The chemical problem at this site is how to hold a surface crowded with arginines, whose long, flexible, positively charged side chains are normally well solvated. The target is a GAF domain-containing protein from Actinomycetes, and the binder is a 94-residue minibinder. All structures and outcomes here are computed, and none has been measured.

Target sequence: MAVYRAPMRSRSDEIDAHATRDRARRLGLCGFGRLTKSPAEQESLNRRVTRFTEVENGSFVWTRDDEGLFWLGRITGPYEYDTDDAAAAVDLVHVRPCDWLAEPLLEPNVPAAVIETFRRGGRNFQQTHHPSVDAETQRIWDSQRET

Starting binder: MIIKKVKVTDPDGDEVEIKFIVKEEDGKKAIIVKNEEGNILFKKIIGEPFSGSEPFNKVYGEETLDEVLEELKHEYSEELVKEIKKFLKEYDEN

Predicted structure:
């Protein structure tokens, strides 16, 4: 399955990314926000939403928390716009159901391509294209689900 | 020292500003490419072979220049990759 990174960091510096990621893990969601700084960013957001709706169910998602630990999830359902005021408060309104593993992974156990794409920063939900990452992620998912 | 700033369009259509820096540390000059938040997208020590990140190298063996540039092409743009190659030719190959 394809592998994605989801930083889940609002484009607004006023939104605490920890709170955004906490909501995502607590409610079994992944996604991104709606806040933009310009009309051009709104057009790019619309394109990002379209691509997000087209992501195949069963695709893997990585995120990194404020402590530098990595979390692995799997998209399990269709896109939804979350109208809850609590979603808007953390700017996590473009969402899909996501089955997160119960425990984070330490850096030595995370695919190197995932570590590198998060080290480079950025706020976009994006596919990770390294040739080995799909197989490595699948192996980790299978091993962690055999608790 | 910042040498130039380049604006590129990322895969979502957002215009992002990228800084190209030449910095001296411990008697060696490095080419450093950063995004607006200060994250290092690319680093190379002038006059030395390319060396990737330690996490990558520990798992896969030596990361190549082409592998890093392919990742940057997907995360940012082919334009950024072309600018990095141009900068390398100007500052590291001459």
């Amino acid at each position: 399955m394809a592998v994605y990174r989801a930083p889940m960091r609002s484009r607004s510096d006023e939104i605490d990314a920890h709170a955004t990621r906490d909501r995502a893990r607590r409610l079994g969601l992944c996604g991104f926000g709606r806040l933009t700084k310009s009309p051009a960013e709104q057009e790019s957001l619309n394109r990002r939403v379209t691509r997000f709706t087209e992501v195949e169910n069963g695709s893997f998602v990585w995120t990194r928390d404020d402590e530098g630990l990595f979390w692995l999830g799997r998209i399990t359902g269709p896109y939804e716009y979350d109208t809850d005021d609590a979603a808007a408060a953390v700017d996590l309104v473009h969402v899909r159901p996501c089955d997160w593993l119960a425990e984070p992974l330490l850096e030595p156990n995370v695919p190197a391509a995932v570590i590198e794409t998060f080290r480079r920063g950025g706020r976009n939900f994006q596919q990770t294209h390294h040739p080995s990452v799909d197989a490595e992620t699948q192996r980790i998912w299978d091993s962690q689900r055999e608790t | 020292m910042i040498i130039k700033k380049v604006k590129v369009t990322d895969p979502d259509g957002d215009e992002v500003e990228i800084k190209f820096i030449v910095k001296e540390e411990d008697g060696k000059k490095a080419i450093i490419v950063k995004n607006e938040e200060g994250n290092i997208l690319f680093k190379k020590i002038i006059g030395e072979p390319f060396s990737g990140s330690e996490p990558f190298n520990k798992v896969y063996g030596e990361e190549t220049l082409d592998e890093v540039l392919e990742e940057l092409k997907h995360e940012y743009s082919e334009e950024l990759v072309k600018e990095i190659k141009k900068f390398l030719k100007e500052y590291d190959e001459n």

In the starting model, the binder's Asp12, Asp14 and Glu37 face the target's Arg9, Arg11, Arg48, Arg51 and Arg123. The binder's Glu71 and Glu75 pair with target Arg120, while its Phe56 and Tyr60 lie against target Ala112 and His130. This design is the initial running best.

If G13E and S53R are made together, the binder is predicted to bind worse. Binder Gly13, on the second strand, only grazes target Ser44 and Arg47, whereas the glutamate forms a salt bridge with Arg47. Binder Arg53 turns a loop serine's hydrogen bond to target Glu116 into a salt bridge, but brings positive charge near target Arg120. The bridge from binder Glu37 to target Arg123 also disappears. Either mutation could be responsible, and neither is kept.

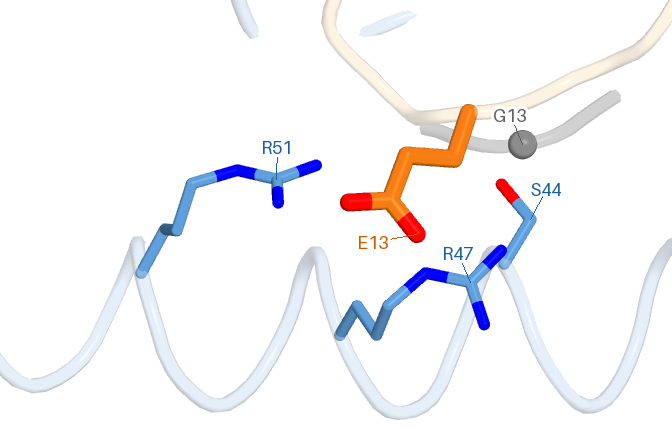
G13E beside target Ser44, Arg47 and Arg51, with the old side chain gray, the new one orange and target residues blue. In every panel, a dashed line is a polar contact in that particular model; a bond that most other predictions lack is treated as absent in the text.

Binding-wise, the L72D mutant is predicted to be severely impaired. Binder Leu72, in the second helix, makes only glancing contact with target Arg120, yet with aspartate there the complex cannot be placed reliably. The leucine probably supports the binder's own fold, where a charge would be costly.

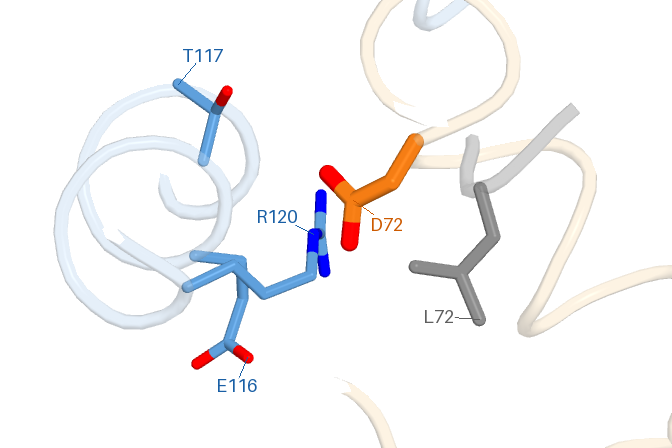
L72D laid onto the earlier design's pose, with target Glu116, Thr117 and Arg120.

Within the binder, S53R with F56L decreases predicted affinity. Ser53 had hydrogen-bonded to target Glu116, and Phe56, in the first helix, had rested against target Ala112 and His130. The mutant has no dependable binding geometry. Both mutants carrying Arg53 fall behind, but the loss of the aromatic ring could matter just as much.

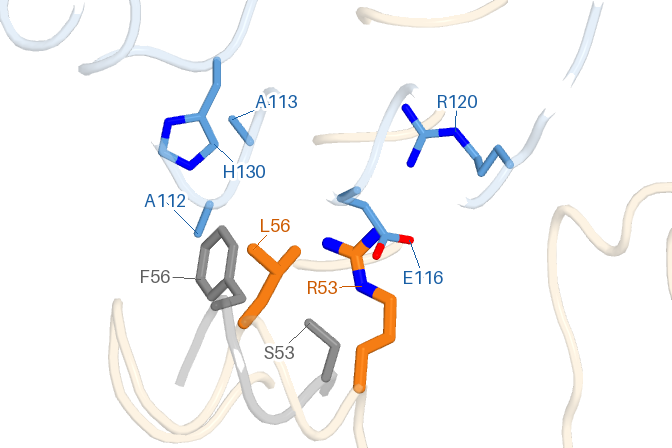
F56L and S53R with target Ala112, Ala113, Glu116, Arg120 and His130.

Checked computationally, D10K with D14F looks like a major downgrade. Binder Asp10, on the first strand, had hydrogen-bonded to target Asn124, while Asp14, on the second, engaged target Arg11, Arg48 and Ser44. No convincing complex remains. Removing two carboxylates and adding a lysine presumably spoils the charge match with this basic patch.

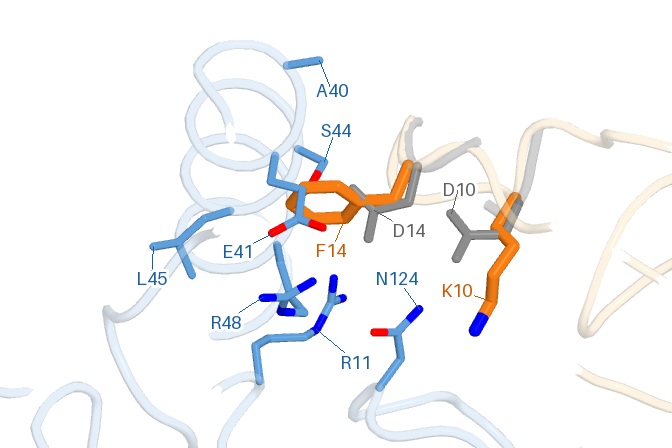
D14F and D10K laid onto the earlier pose, with target Arg11, Ser44, Arg48 and Asn124.

With Y60W, the binder is expected to bind about equally well. Binder Tyr60, in the first helix, contacts target Ala112, His130 and Ser132 and hydrogen-bonds to Glu136. The tryptophan instead lies against target Ile115 and hydrogen-bonds to the Glu107 backbone. One set of contacts seems to replace another, and the running best keeps its tyrosine.

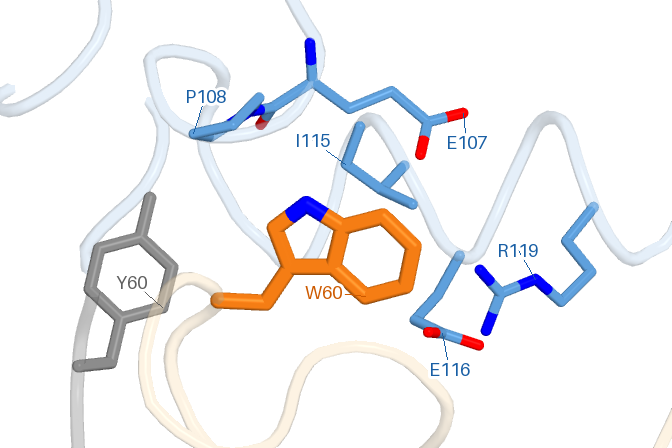
Y60W with the old binder laid onto the new pose, near target Glu107, Pro108 and Ile115.

Predicted binding improves in the E71Q mutant. In the binder's second helix, Glu71 had formed a salt bridge with target Arg120; the glutamine instead hydrogen-bonds to the backbone of target His129. An amide can donate a hydrogen bond, which a carboxylate cannot, and binder Glu75 remains to pair with the arginine, so the lost bridge may have been redundant. This becomes the running best.

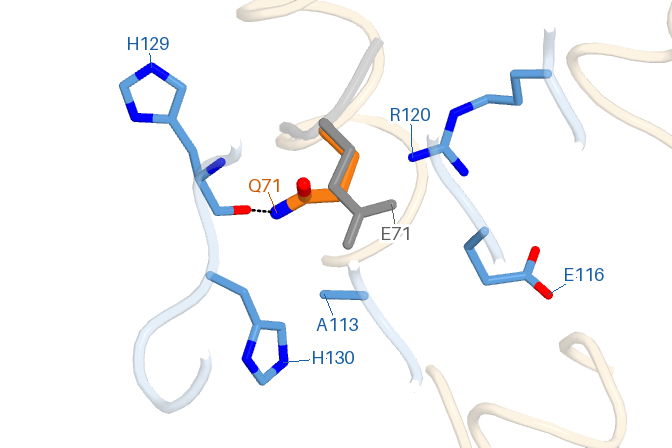
E71Q with target Glu116, Arg120, His129 and His130.

The combination of N35D and L41Q sharply decreases modelled affinity. On neighbouring binder strands, Asn35 had hydrogen-bonded to the backbone of target Arg120 and Leu41 had leaned on that residue. The mutant cannot be positioned with confidence. Losing a hydrogen-bond donor or a hydrophobic side chain could each explain this, and both mutations are dropped.

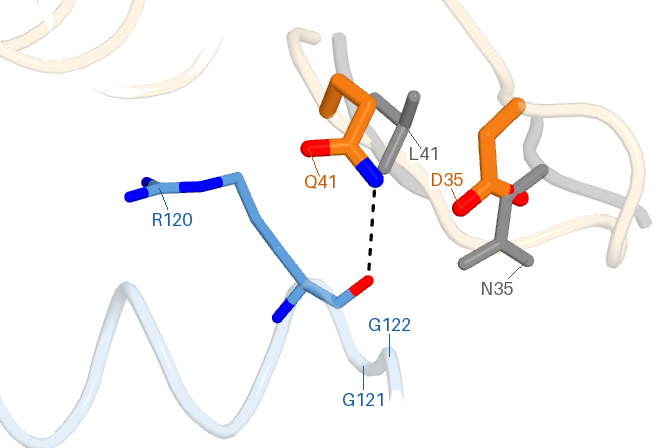
L41Q and N35D with target Arg120, Gly121 and Gly122.

In the calculations, V59E looks like an upgrade. Binder Val59, in the first helix, touches target Ala112. The longer glutamate keeps that contact, reaches target Pro111 and hydrogen-bonds to the Ala112 backbone. A carboxylate suits an exposed backbone amide, and this apparently outweighs the like charge of nearby target Glu136. The mutation joins E71Q in the running best.

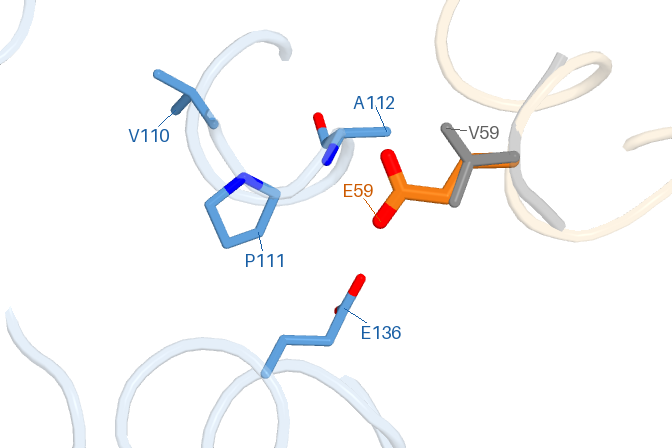
V59E with target Val110, Pro111, Ala112 and Glu136.

If G13W is made, the binder should, by prediction, bind far worse. Binder Gly13 sits just beside target Ser44 and Arg47, and with tryptophan there the model finds no trustworthy arrangement. The indole may be too bulky, or the chain may need backbone angles that only glycine adopts easily. The glycine stays.

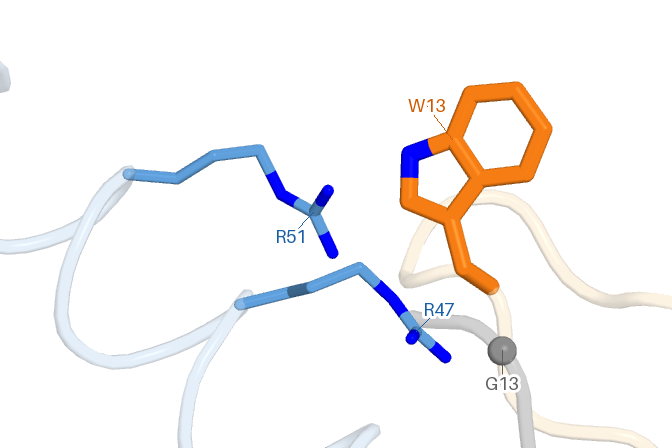
G13W with target Arg47 and Arg51.

For the mutant combining N39R and Y60F, computed binding is badly impaired. Binder Asn39, in a loop, had nestled against target Arg120 and Gly121, so an arginine there risks repulsion. Phenylalanine at binder position 60 lacks the hydroxyl that could bond to target Glu136. With no reliable complex to inspect, the two effects cannot be separated, and neither mutation is retained.

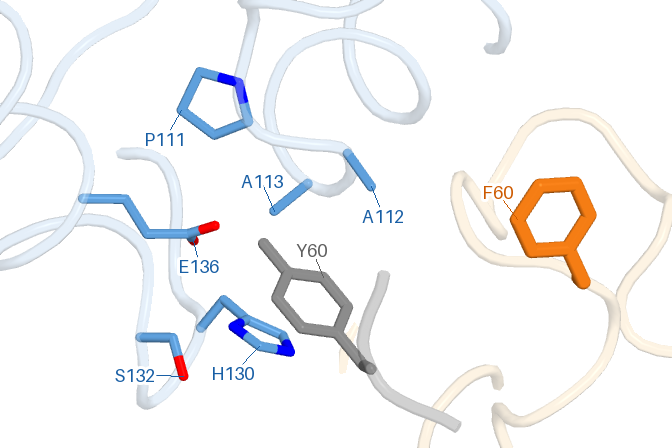
Y60F laid onto the earlier pose, with target Ala112, His130, Ser132 and Glu136.

Introducing D10E with G13H greatly decreases predicted affinity. Binder Asp10 had bonded to target Asn124 and Gly13 had skimmed the nearby helix, but neither replacement holds a consistent contact. The binder settles differently, losing the links from its Asp12 to target Asn124, Asp14 to Arg48, and Glu59 to the Ala112 backbone. Every mutant replacing Gly13 has fared worse, though the longer acid at position 10 may contribute here.

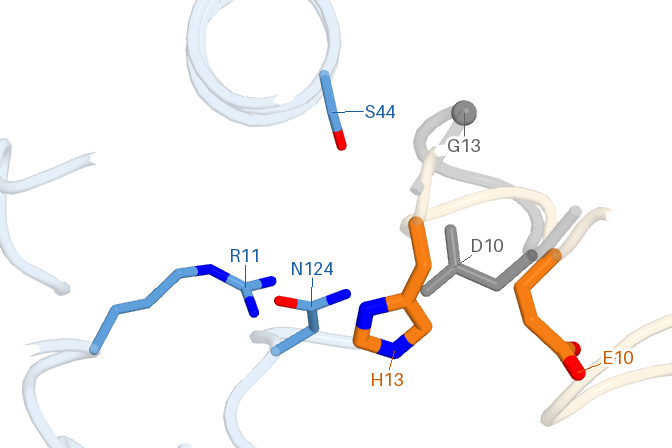
G13H and D10E with the old binder laid onto the new pose, near target Arg11, Ser44 and Asn124.

On modelling, L41M with E70Y looks like an upgrade. Binder Met41 touches target Arg120 more lightly than the leucine did, and Tyr70, replacing a second-helix glutamate that made no lasting contact, just brushes target His129. Elsewhere, binder Tyr76 gains a hydrogen bond to the Arg120 backbone, while binder Asp14 loses its bridge to target Arg48. These contacts do not clearly explain the gain or assign it to either mutation. Both enter the running best.

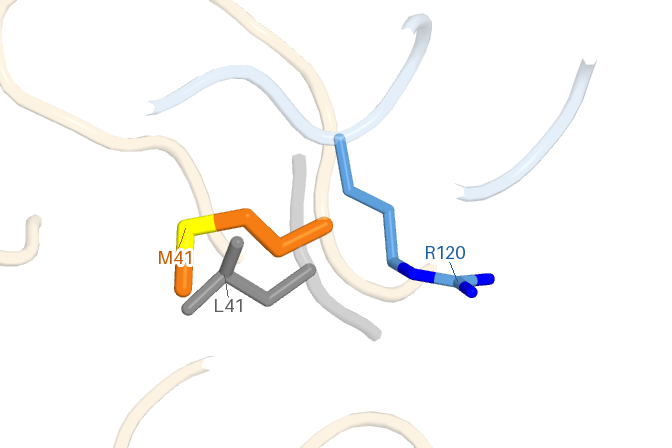
L41M beside target Arg120.

With Y60W and L72A together, the binder is expected to bind much worse. Binder Tyr60 by now hydrogen-bonds to the target's Ala113 backbone as well as Glu136, while Leu72 remains marginal to the interface. The mutant yields no credible complex. Y60W alone was neutral in an earlier background, so suspicion falls on losing the leucine, although the tyrosine may have grown more important since.

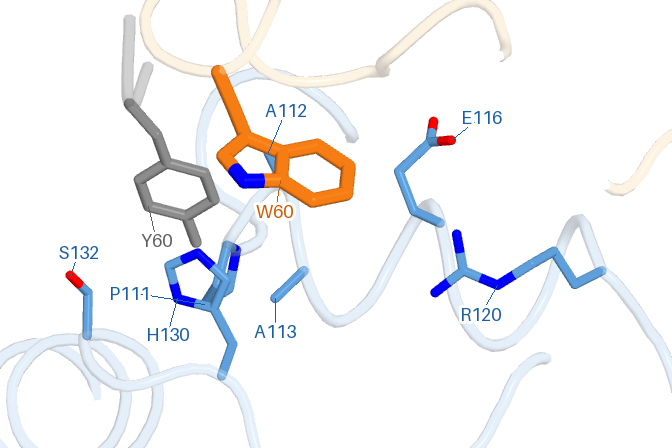
Y60W laid onto the earlier pose, with target Ala112, Ala113, His130 and Ser132.

In predicted binding, the E75D mutant is strongly impaired. Binder Glu75, in the second helix, lies against target Thr117, hydrogen-bonds to it and pairs with target Arg120. Aspartate preserves both polar interactions but loses the close packing with Thr117. That seems a small change for so large a penalty; the shorter reach may strain the remaining bonds, and aspartate is also a poorer helix former.

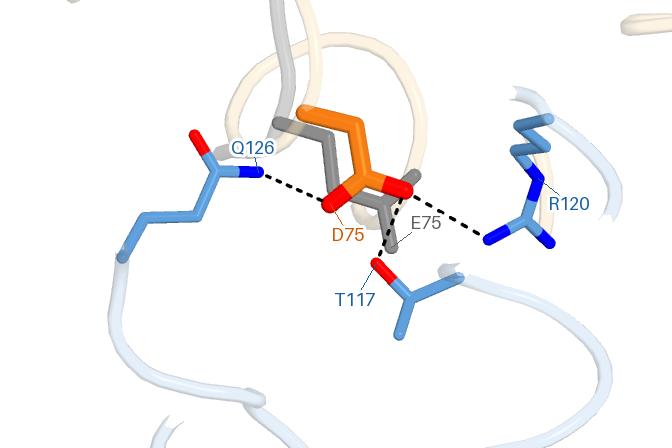
E75D with target Thr117, Arg120 and Gln126.

Changing the binder by E37D and Y60F markedly decreases computed affinity. Its loop residue Glu37 had bridged target Arg9 and Arg123, whereas the aspartate scarcely reaches Arg9. Binder Phe60 loses the tyrosine's hydrogen bonds and moves toward target Asn109, Val110, Pro111 and Ile140. As the binder repositions, its Glu59 also lets go of the target's Ala112 backbone. Either mutation could drive this, and neither is kept.

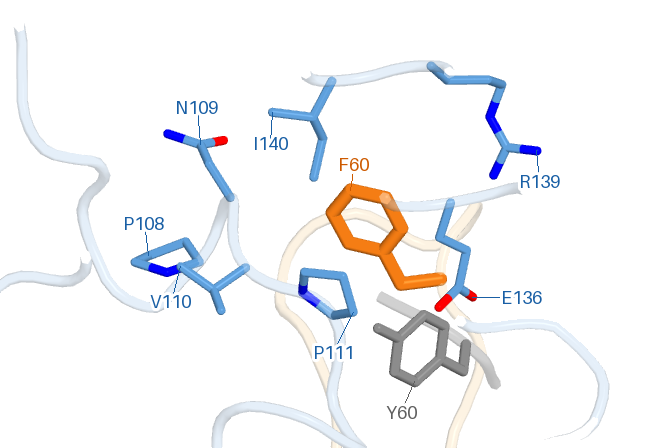
Y60F with the old binder laid onto the new pose, near target Asn109, Val110, Pro111, Glu136 and Ile140.

The best design overall carries L41M, V59E, E70Y and E71Q. It is predicted to bind far better than the starting design, with a confidently modelled interface.

Final binder: MIIKKVKVTDPDGDEVEIKFIVKEEDGKKAIIVKNEEGNIMFKKIIGEPFSGSEPFNKEYGEETLDEVLYQLKHEYSEELVKEIKKFLKEYDEN

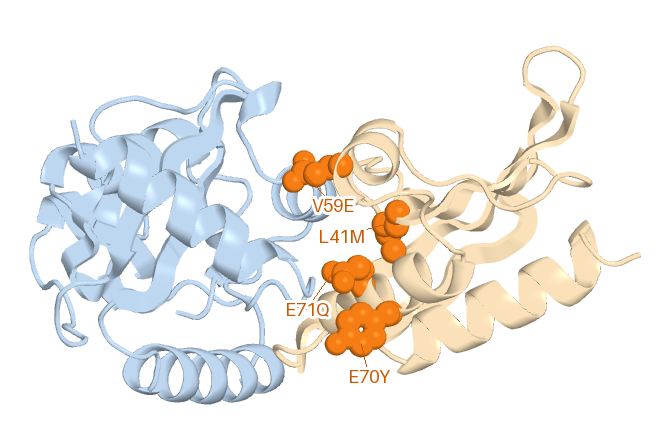
The whole final complex, with the target pale blue, the binder pale orange and side chains differing from the start as orange spheres.

The predictions favor a binder that meets this target's basic patch with well-placed acids: Asp12 and Asp14 toward target Arg11, Arg51 and Ser44, Asp10 toward Asn124, and Glu37 between Arg9 and Arg123. Around target Arg120 and Thr117, they favor the full length of binder Glu75, with neutral Gln71 nearby and binder Ile40 and Tyr76 bonding to the target's Arg119 and the Arg120 backbone, respectively. Near target Ala112 and His130, they favor binder Glu59 for its backbone hydrogen bond, Phe56, and an aromatic able to donate a hydrogen bond at position 60. Met41 and Tyr70 are supported only as a pair.

The models argue against enlarging binder Gly13, replacing Leu72 with something small or charged, and shortening Glu75. On evidence from paired mutations only, they also discourage adding positive charge at binder positions 10, 39 or 53 and removing the Tyr60 hydroxyl. An extra salt bridge is no assurance of better predicted binding here, where reach and backbone hydrogen bonds appear to count alongside charge.